# Replacements in an antibody against Rho-binding antiterminator

The surface this antibody Fv covers on the Rho-binding antiterminator of Serratia proteamaculans is largely helical, with acidic and hydrophobic side chains, and extends onto neighbouring strands and loops. All structures and outcomes here are computed from structure predictions, and none is measured.

Target: MNRYQPINCDLHDFLEIACLYGYRLDVELVNGQRFQATALTIQTLANEGEFIYFDNQQVCRLDHLSAITPKERDALFGRIALTE

Starting design: VH: DVQLQESGPSLVKPSQTLSLTCSVTGDSISRRNWSWIRKFPGNRLEYMGYVLKNGIPFYNPSLKSRISITRDTSKNQYYLDLNSVTTEDTATYYCANLPLEYWGQGTLVTVSA VL: DIVLTQSPATLSVTPGNSVSLSCRASQSVRSRLHWYQQKSHESPRLLIKYASILASGIPSRFRGRGRGTRFRLSINSVETEDFGMYFCQQVSLRSQTFGGGTKLEIK

Predicted complex (target, then binder):
Amino acid sequence: MNRYQPINCDLHDFLEIACLYGYRLDVELVNGQRFQATALTIQTLANEGEFIYFDNQQVCRLDHLSAITPKERDALFGRIALTE
Amino acid sequence: DVQLQESGPSLVKPSQTLSLTCSVTGDSISRRNWSWIRKFPGNRLEYMGYVLKNGIPFYNPSLKSRISITRDTSKNQYYLDLNSVTTEDTATYYCANLPLEYWGQGTLVTVSA
Amino acid sequence: DIVLTQSPATLSVTPGNSVSLSCRASQSVRSRLHWYQQKSHESPRLLIKYASILASGIPSRFRGRGRGTRFRLSINSVETEDFGMYFCQQVSLRSQTFGGGTKLEIK
């Protein structure tokens, strides 16, 4: 998992929705870790990949995300699997 | 449930700064992202920018050197400042949340000598 | 920059008939396209989110479809309260633009 593997564009759109709407997410990582945090923004770092930034100071490369679940009752989507 | 109300001057002279306030009730502004939009004569809409939950703004590049969006969480208000206005900035200004589900009623600002 | 082109500029319809409004994007926005209605002296009202999701409180006679660069808003059996301006919008973290609008007016 050293080399960044771009994720599907439709899945990328769900992450952008979470940032734009400021969703608090239940985040599952491919390494089995889980946490809850609010999505802030996504940035591309040259030669490193794409990263999502959370309000708890977590920064995750997008291909290390296993699933996200918005906690808001009126969210546009439920649990989204990113690597299945 | 969430309500937004724009306030500020209806007339501004060229070269001055246009300053507007959006007052929010029914939710804390620290819990959402918030936007400014304007509608020109002739029904053209322009997205001006937004401010994130943590206070970091994003601006439309066409306005970047002139625009500032700030907030005061203790007053539950956020603000638009647009510097160095011209008559081309005459428009109805709206505040709204992101994803633009809740809008203020809009305020017409005329820029005229 | 993503340009949204709405057509027609004006659409005249007799109440009870159905209409379809067009929005074309200069490059793919996948499903990141919203539709708004704005009546005279009112604020815009969100109708459709992400191409096809009906917003809360919007009647089911409104339907959105499309993906990529071509999108349509359909109004089945137009009612008198439906007349006004309709706008499409594309949205991303780095870009938000509106179309030029379509005026829906009584024939």

Numbering is sequential along each chain. Antibody residues are marked heavy or light, and the rest belong to the target. Each mutant is made from and compared with the template, the best design so far.

## Heavy N33L

Problem: Heavy Asn33, in CDR-H1, hydrogen-bonds to the backbone of Cys19 and Leu20. What does leucine do here?

Solution: The replacement is predicted to be severely damaging, and no reliable complex emerges. Leucine's side chain cannot form hydrogen bonds, which probably leaves those backbone groups without a partner.

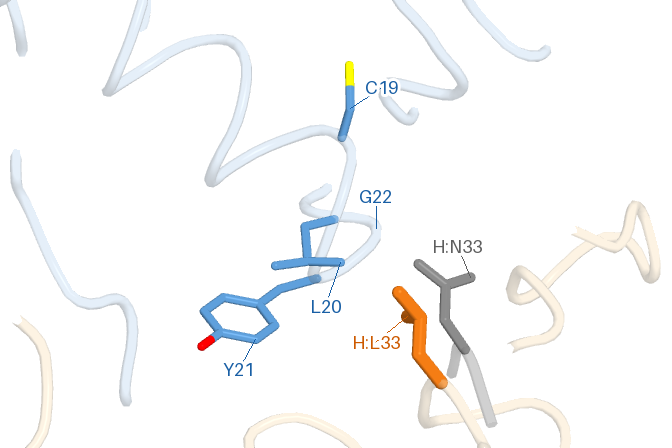
Heavy N33L beside target Cys19 through Gly22, with the old side chain gray, the new one orange and the target blue. Throughout, dashed lines are the polar contacts of just the one model drawn; the text goes by what most predictions agree on, which may be fewer bonds.

## Heavy S30T/N33H

Problem: Heavy Ser30 makes no lasting target contact, while heavy Asn33 bonds to the backbone. How do threonine and histidine compare?

Solution: The mutant ranks lower. Heavy His33 keeps the Cys19 bond but only rests against Leu20, and heavy Thr30 touches nothing steadily. Light Val91 gains contact with Leu20, while light Leu93 loses its backbone bond to Glu16. The lost bonds may explain the drop, but neither replacement is isolated.

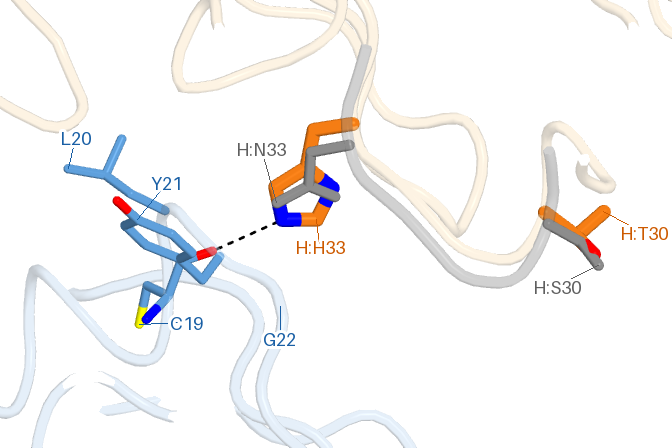
Heavy S30T/N33H with target Cys19 through Gly22.

## Heavy P99L and light R30K/Y50V

Problem: Heavy Pro99 lies against Tyr21. Light Arg30 touches Cys9 and forms a salt bridge with Asp13, and light Tyr50 covers Ile17 and Leu76. What if all three change?

Solution: Binding is predicted to weaken greatly, with no dependable placement of the antibody. Losing proline's rigidity, arginine's reach or tyrosine's broad ring could each contribute.

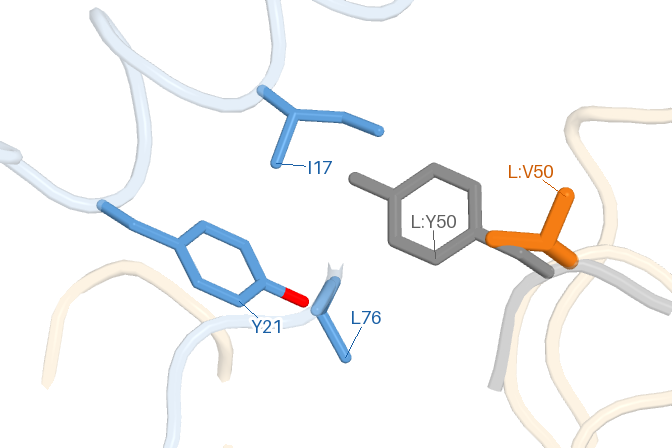
Light Y50V, laid onto the template's pose, with target Ile17, Tyr21 and Leu76.

## Light S92Y

Problem: Light Ser92, in CDR-L3, only grazes Glu16 and Leu20. How does tyrosine fare?

Solution: It is far inferior by the score, and the docking becomes uncertain. There may be too little room for a ring beside light Leu93, which contacts the target extensively.

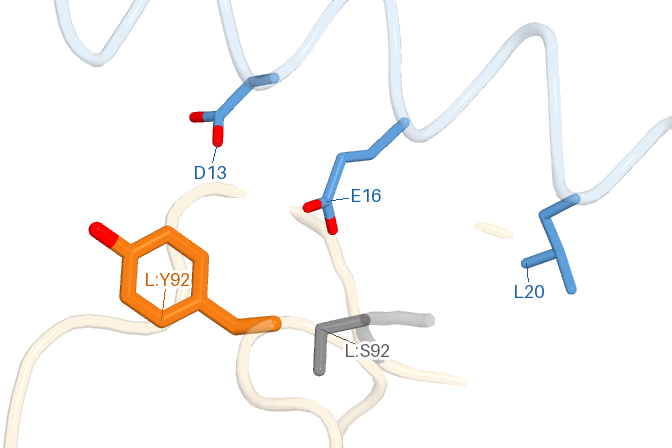
Light S92Y near target Asp13, Glu16 and Leu20.

## Heavy N54L

Problem: Heavy Asn54, in CDR-H2, sits against Leu40. What follows when it becomes leucine?

Solution: Predicted binding weakens. Heavy Leu54 still touches Leu40, so the contacts do not explain the loss. Asparagine may better suit the loop's shape or exposure to water.

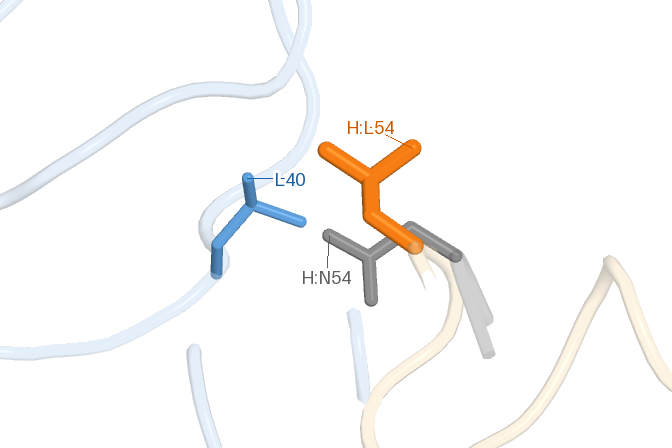
Heavy N54L beside target Leu40.

## Heavy L52V/L98Y

Problem: Heavy Leu52 brushes Leu40, and heavy Leu98, in CDR-H3, meets Leu20. What comes of shrinking the first and enlarging the second?

Solution: This pair ranks below the template. Heavy Val52 still brushes Leu40, and heavy Tyr98 reaches both Leu20 and Tyr21. Heavy Phe58 gains contact with Thr41, and light Arg30 a salt bridge to Asp10. However, light Arg32 stops packing against Asp13 and light Leu93 loses its Glu16 bond, suggesting a costly shift in the fit.

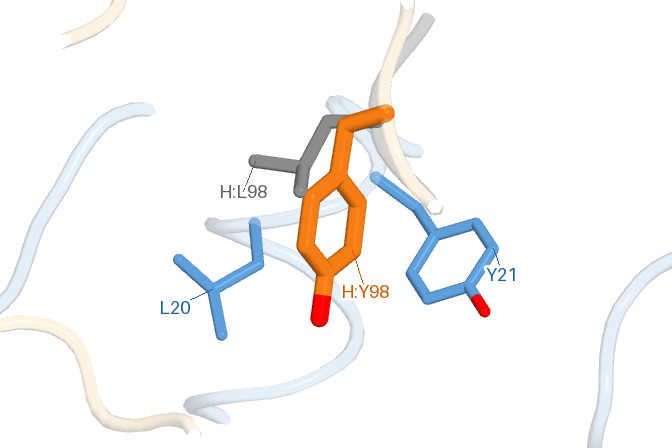
Heavy L98Y with target Leu20 and Tyr21.

## Heavy L52D/K53Q/L98R

Problem: Heavy Leu52 and Leu98 lie by Leu40 and Leu20, respectively. Heavy Lys53 bonds to the Gly22 backbone and touches Gly22 and Thr38. How do aspartate, glutamine and arginine serve?

Solution: They are predicted to be very damaging together, leaving no trustworthy pose. Placing charges beside the target's leucines is a plausible cause.

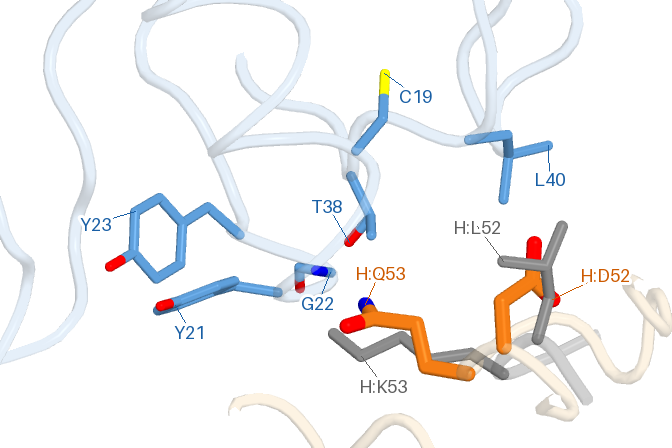
Heavy L52D/K53Q, laid onto the template's pose, near target Cys19, Gly22, Thr38 and Leu40.

## Light R32K

Problem: Light Arg32, in CDR-L1, rests against Asp13 and forms a salt bridge with it. What does lysine change?

Solution: It is predicted to be tolerated, ranking about level, and the template stays as it is. Light Lys32 keeps the Asp13 contacts and also pairs with Glu16. Either positive side chain seems to suit this acidic patch.

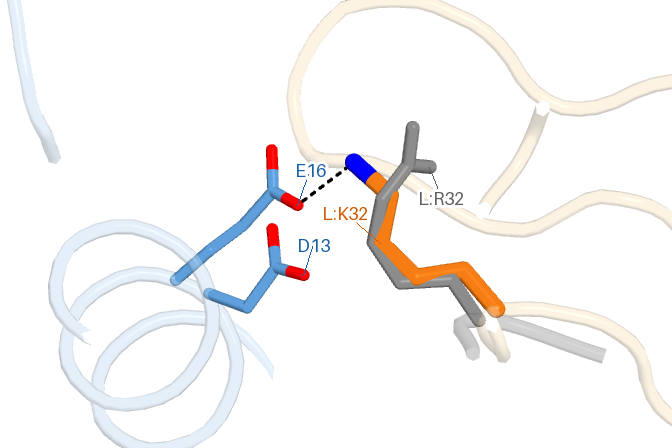
Light R32K with target Asp13 and Glu16.

## Heavy P99W and light R30V

Problem: Heavy Pro99 meets Tyr21, and light Arg30 meets Cys9 and Asp13. What happens with tryptophan and valine?

Solution: The mutant ranks far lower and has no convincing bound arrangement. Tryptophan may crowd CDR-H3, and valine cannot form a salt bridge. Their separate effects are unknown.

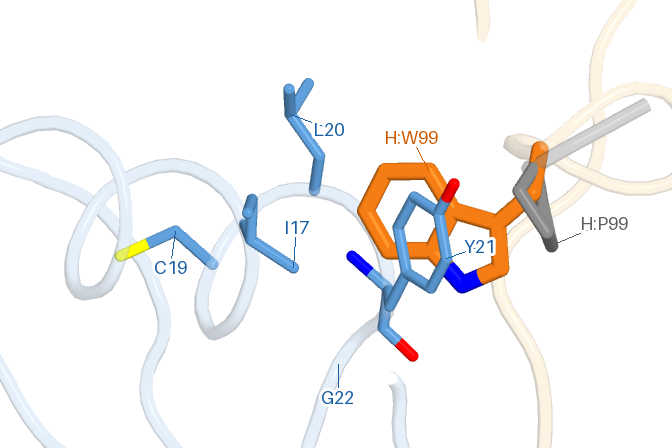
Heavy P99W, laid onto the template's pose, near target Ile17, Leu20 and Tyr21.

## Heavy N54F

Problem: Heavy Asn54 contacts Leu40. How does an aromatic ring perform in its place?

Solution: Phenylalanine is inferior by the score, although it touches Asp55 as well as Leu40. Together with the leucine result, this suggests that the position prefers a small polar residue.

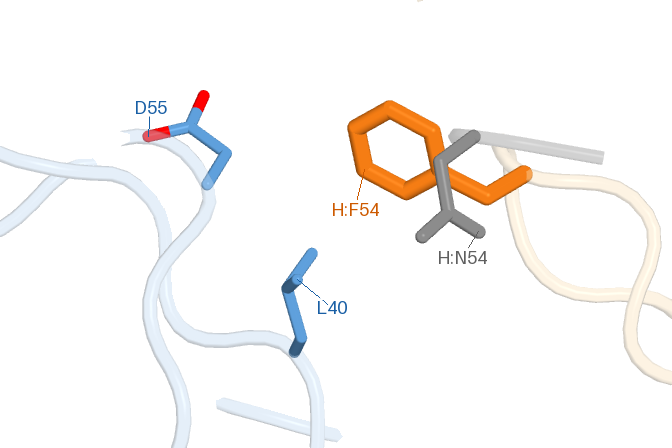
Heavy N54F with target Leu40 and Asp55.

## Light V91M

Problem: Light Val91, in CDR-L3, scarcely reaches Leu20. What is the effect of methionine?

Solution: The replacement is predicted to be advantageous, and this mutant becomes the template. Light Met91 settles against Leu20, where its longer, flexible side chain probably fills space that valine leaves open.

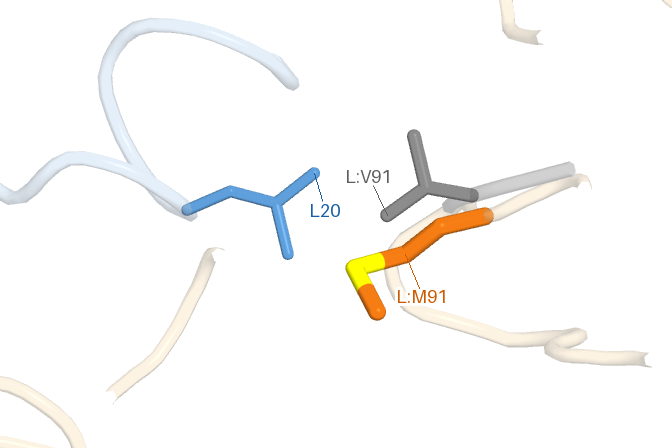
Light V91M beside target Leu20.

## Light R30Y/Y50F

Problem: In this template, light Arg30 touches Cys9 and pairs with Asp10 and Asp13, while light Tyr50 covers Ile17, Tyr21 and Leu76. How do tyrosine and phenylalanine compare?

Solution: Binding is predicted to weaken sharply. Light Phe50 keeps the same partners, but light Tyr30 retains only Cys9. Heavy Leu52 also loses contact with Thr41, and light Arg94 its bond to the Ile42 backbone. The missing salt bridges are the likeliest cause, though the lost hydroxyl at light 50 may matter too.

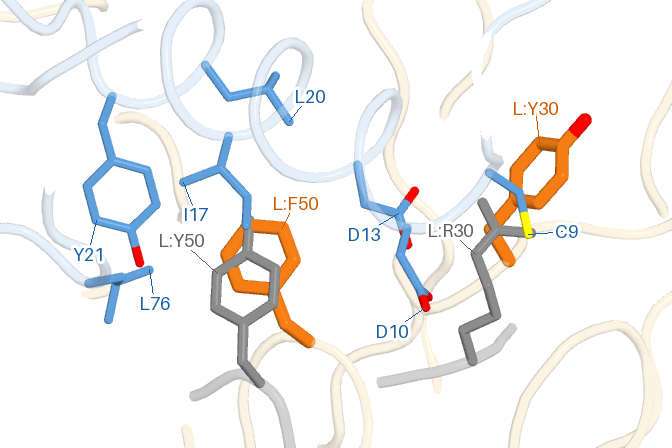
Light R30Y/Y50F with target residues including Asp10, Asp13, Ile17 and Leu76.

## Heavy K53G and light L93N

Problem: Heavy Lys53 engages Gly22 and Thr38. Light Leu93 bonds through its backbone to Glu16 and nestles among Glu16, Cys19, Leu20 and Ile42. What do glycine and asparagine do?

Solution: The result is much inferior by the score, with no well-defined complex. Glycine removes a side chain, and asparagine puts a polar group in a largely hydrophobic niche. Either could be responsible.

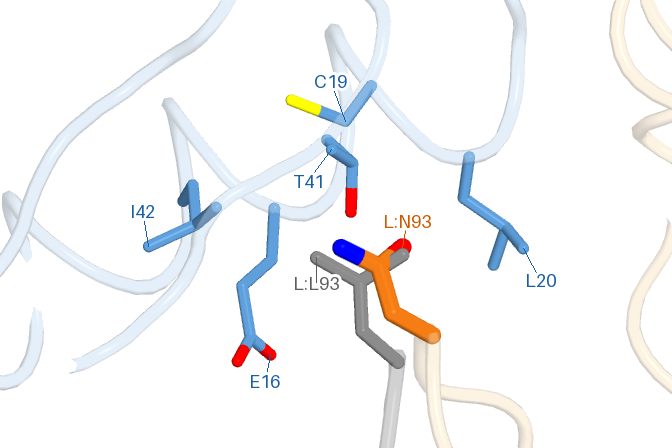
Light L93N among target Glu16, Cys19, Leu20, Thr41 and Ile42.

## Heavy K53L and light S52D

Problem: Heavy Lys53 bonds to Gly22 and touches Thr38, while light Ser52, in CDR-L2, has no regular target partner. What about leucine and aspartate?

Solution: The pair is predicted to strengthen binding and is carried into the template. Heavy Leu53 gives up Gly22 and lies against Thr38 and Leu40. Light Asp52 makes no lasting contact, and light Arg30 now also presses against Asp13. Hydrophobic contact with Leu40 may drive the gain, but neither replacement is tested alone.

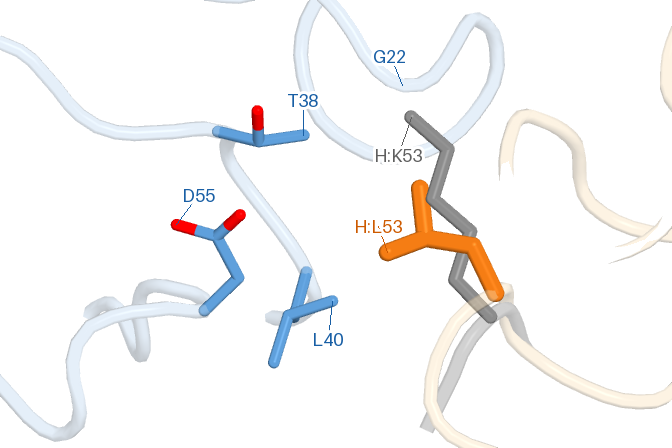
Heavy K53L with target Gly22, Thr38, Leu40 and Asp55.

## Heavy N33H and light R32K/A55E

Problem: Heavy Asn33 bonds to the backbone of Cys19 and Leu20, light Arg32 pairs with Asp13, and light Ala55 has no steady contact. How does this combination fare?

Solution: It ranks higher and becomes the template. Heavy His33 keeps the Cys19 bond and touches Gly22 and Leu40. Light Lys32 pairs with Asp13 and Glu16, while light Glu55 stays off the target. Heavy Leu52 gains contact with Leu40, heavy Glu101 meets Tyr21, and light Arg94 bonds to Thr41. Histidine appeared earlier in a lower-ranking mutant and lysine alone was neutral, so the benefit may depend on context or on light Glu55.

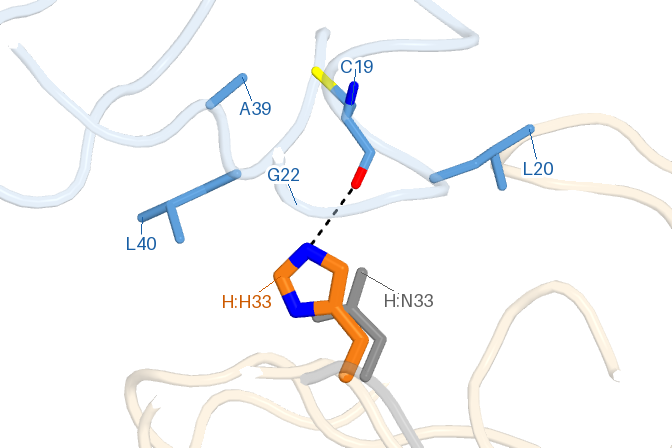
Heavy N33H with target Cys19, Leu20, Gly22, Ala39 and Leu40.

## What the target wants

The best design carries heavy N33H/K53L and light R32K/S52D/A55E/V91M. It ranks far above the start, and its interface is predicted with confidence.

Final design: VH: DVQLQESGPSLVKPSQTLSLTCSVTGDSISRRHWSWIRKFPGNRLEYMGYVLLNGIPFYNPSLKSRISITRDTSKNQYYLDLNSVTTEDTATYYCANLPLEYWGQGTLVTVSA VL: DIVLTQSPATLSVTPGNSVSLSCRASQSVRSKLHWYQQKSHESPRLLIKYADILESGIPSRFRGRGRGTRFRLSINSVETEDFGMYFCQQMSLRSQTFGGGTKLEIK

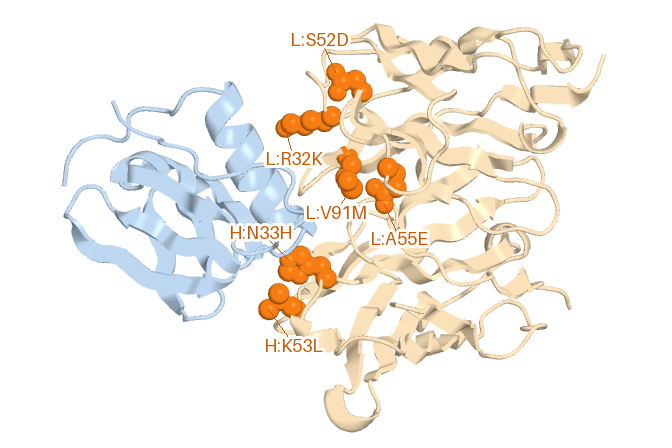
The final complex, with the target pale blue, the binder pale orange and side chains that differ from the start as orange spheres.

The predictions favor positive charges facing Asp10, Asp13 and Glu16: arginine at light 30, and lysine or arginine at light 32. Around Leu20 they favor nonpolar side chains, namely light Met91, light Leu93 and heavy Leu98. Heavy Pro99 and light Tyr50 cover Tyr21, with the tyrosine also reaching Ile17 and Leu76. Heavy Leu52 and Leu53 meet Leu40. Heavy 33 appears to need a side chain that can hydrogen-bond to the Cys19 backbone, and light Arg94 adds bonds at Thr41 and Ile42.

The predictions disfavor leucine at heavy 33, tyrosine at light 92 and large hydrophobic residues at heavy 54. Combinations that remove light Arg30 or put charged or polar groups at the leucine contacts also fare poorly, though the individual replacements are not separated.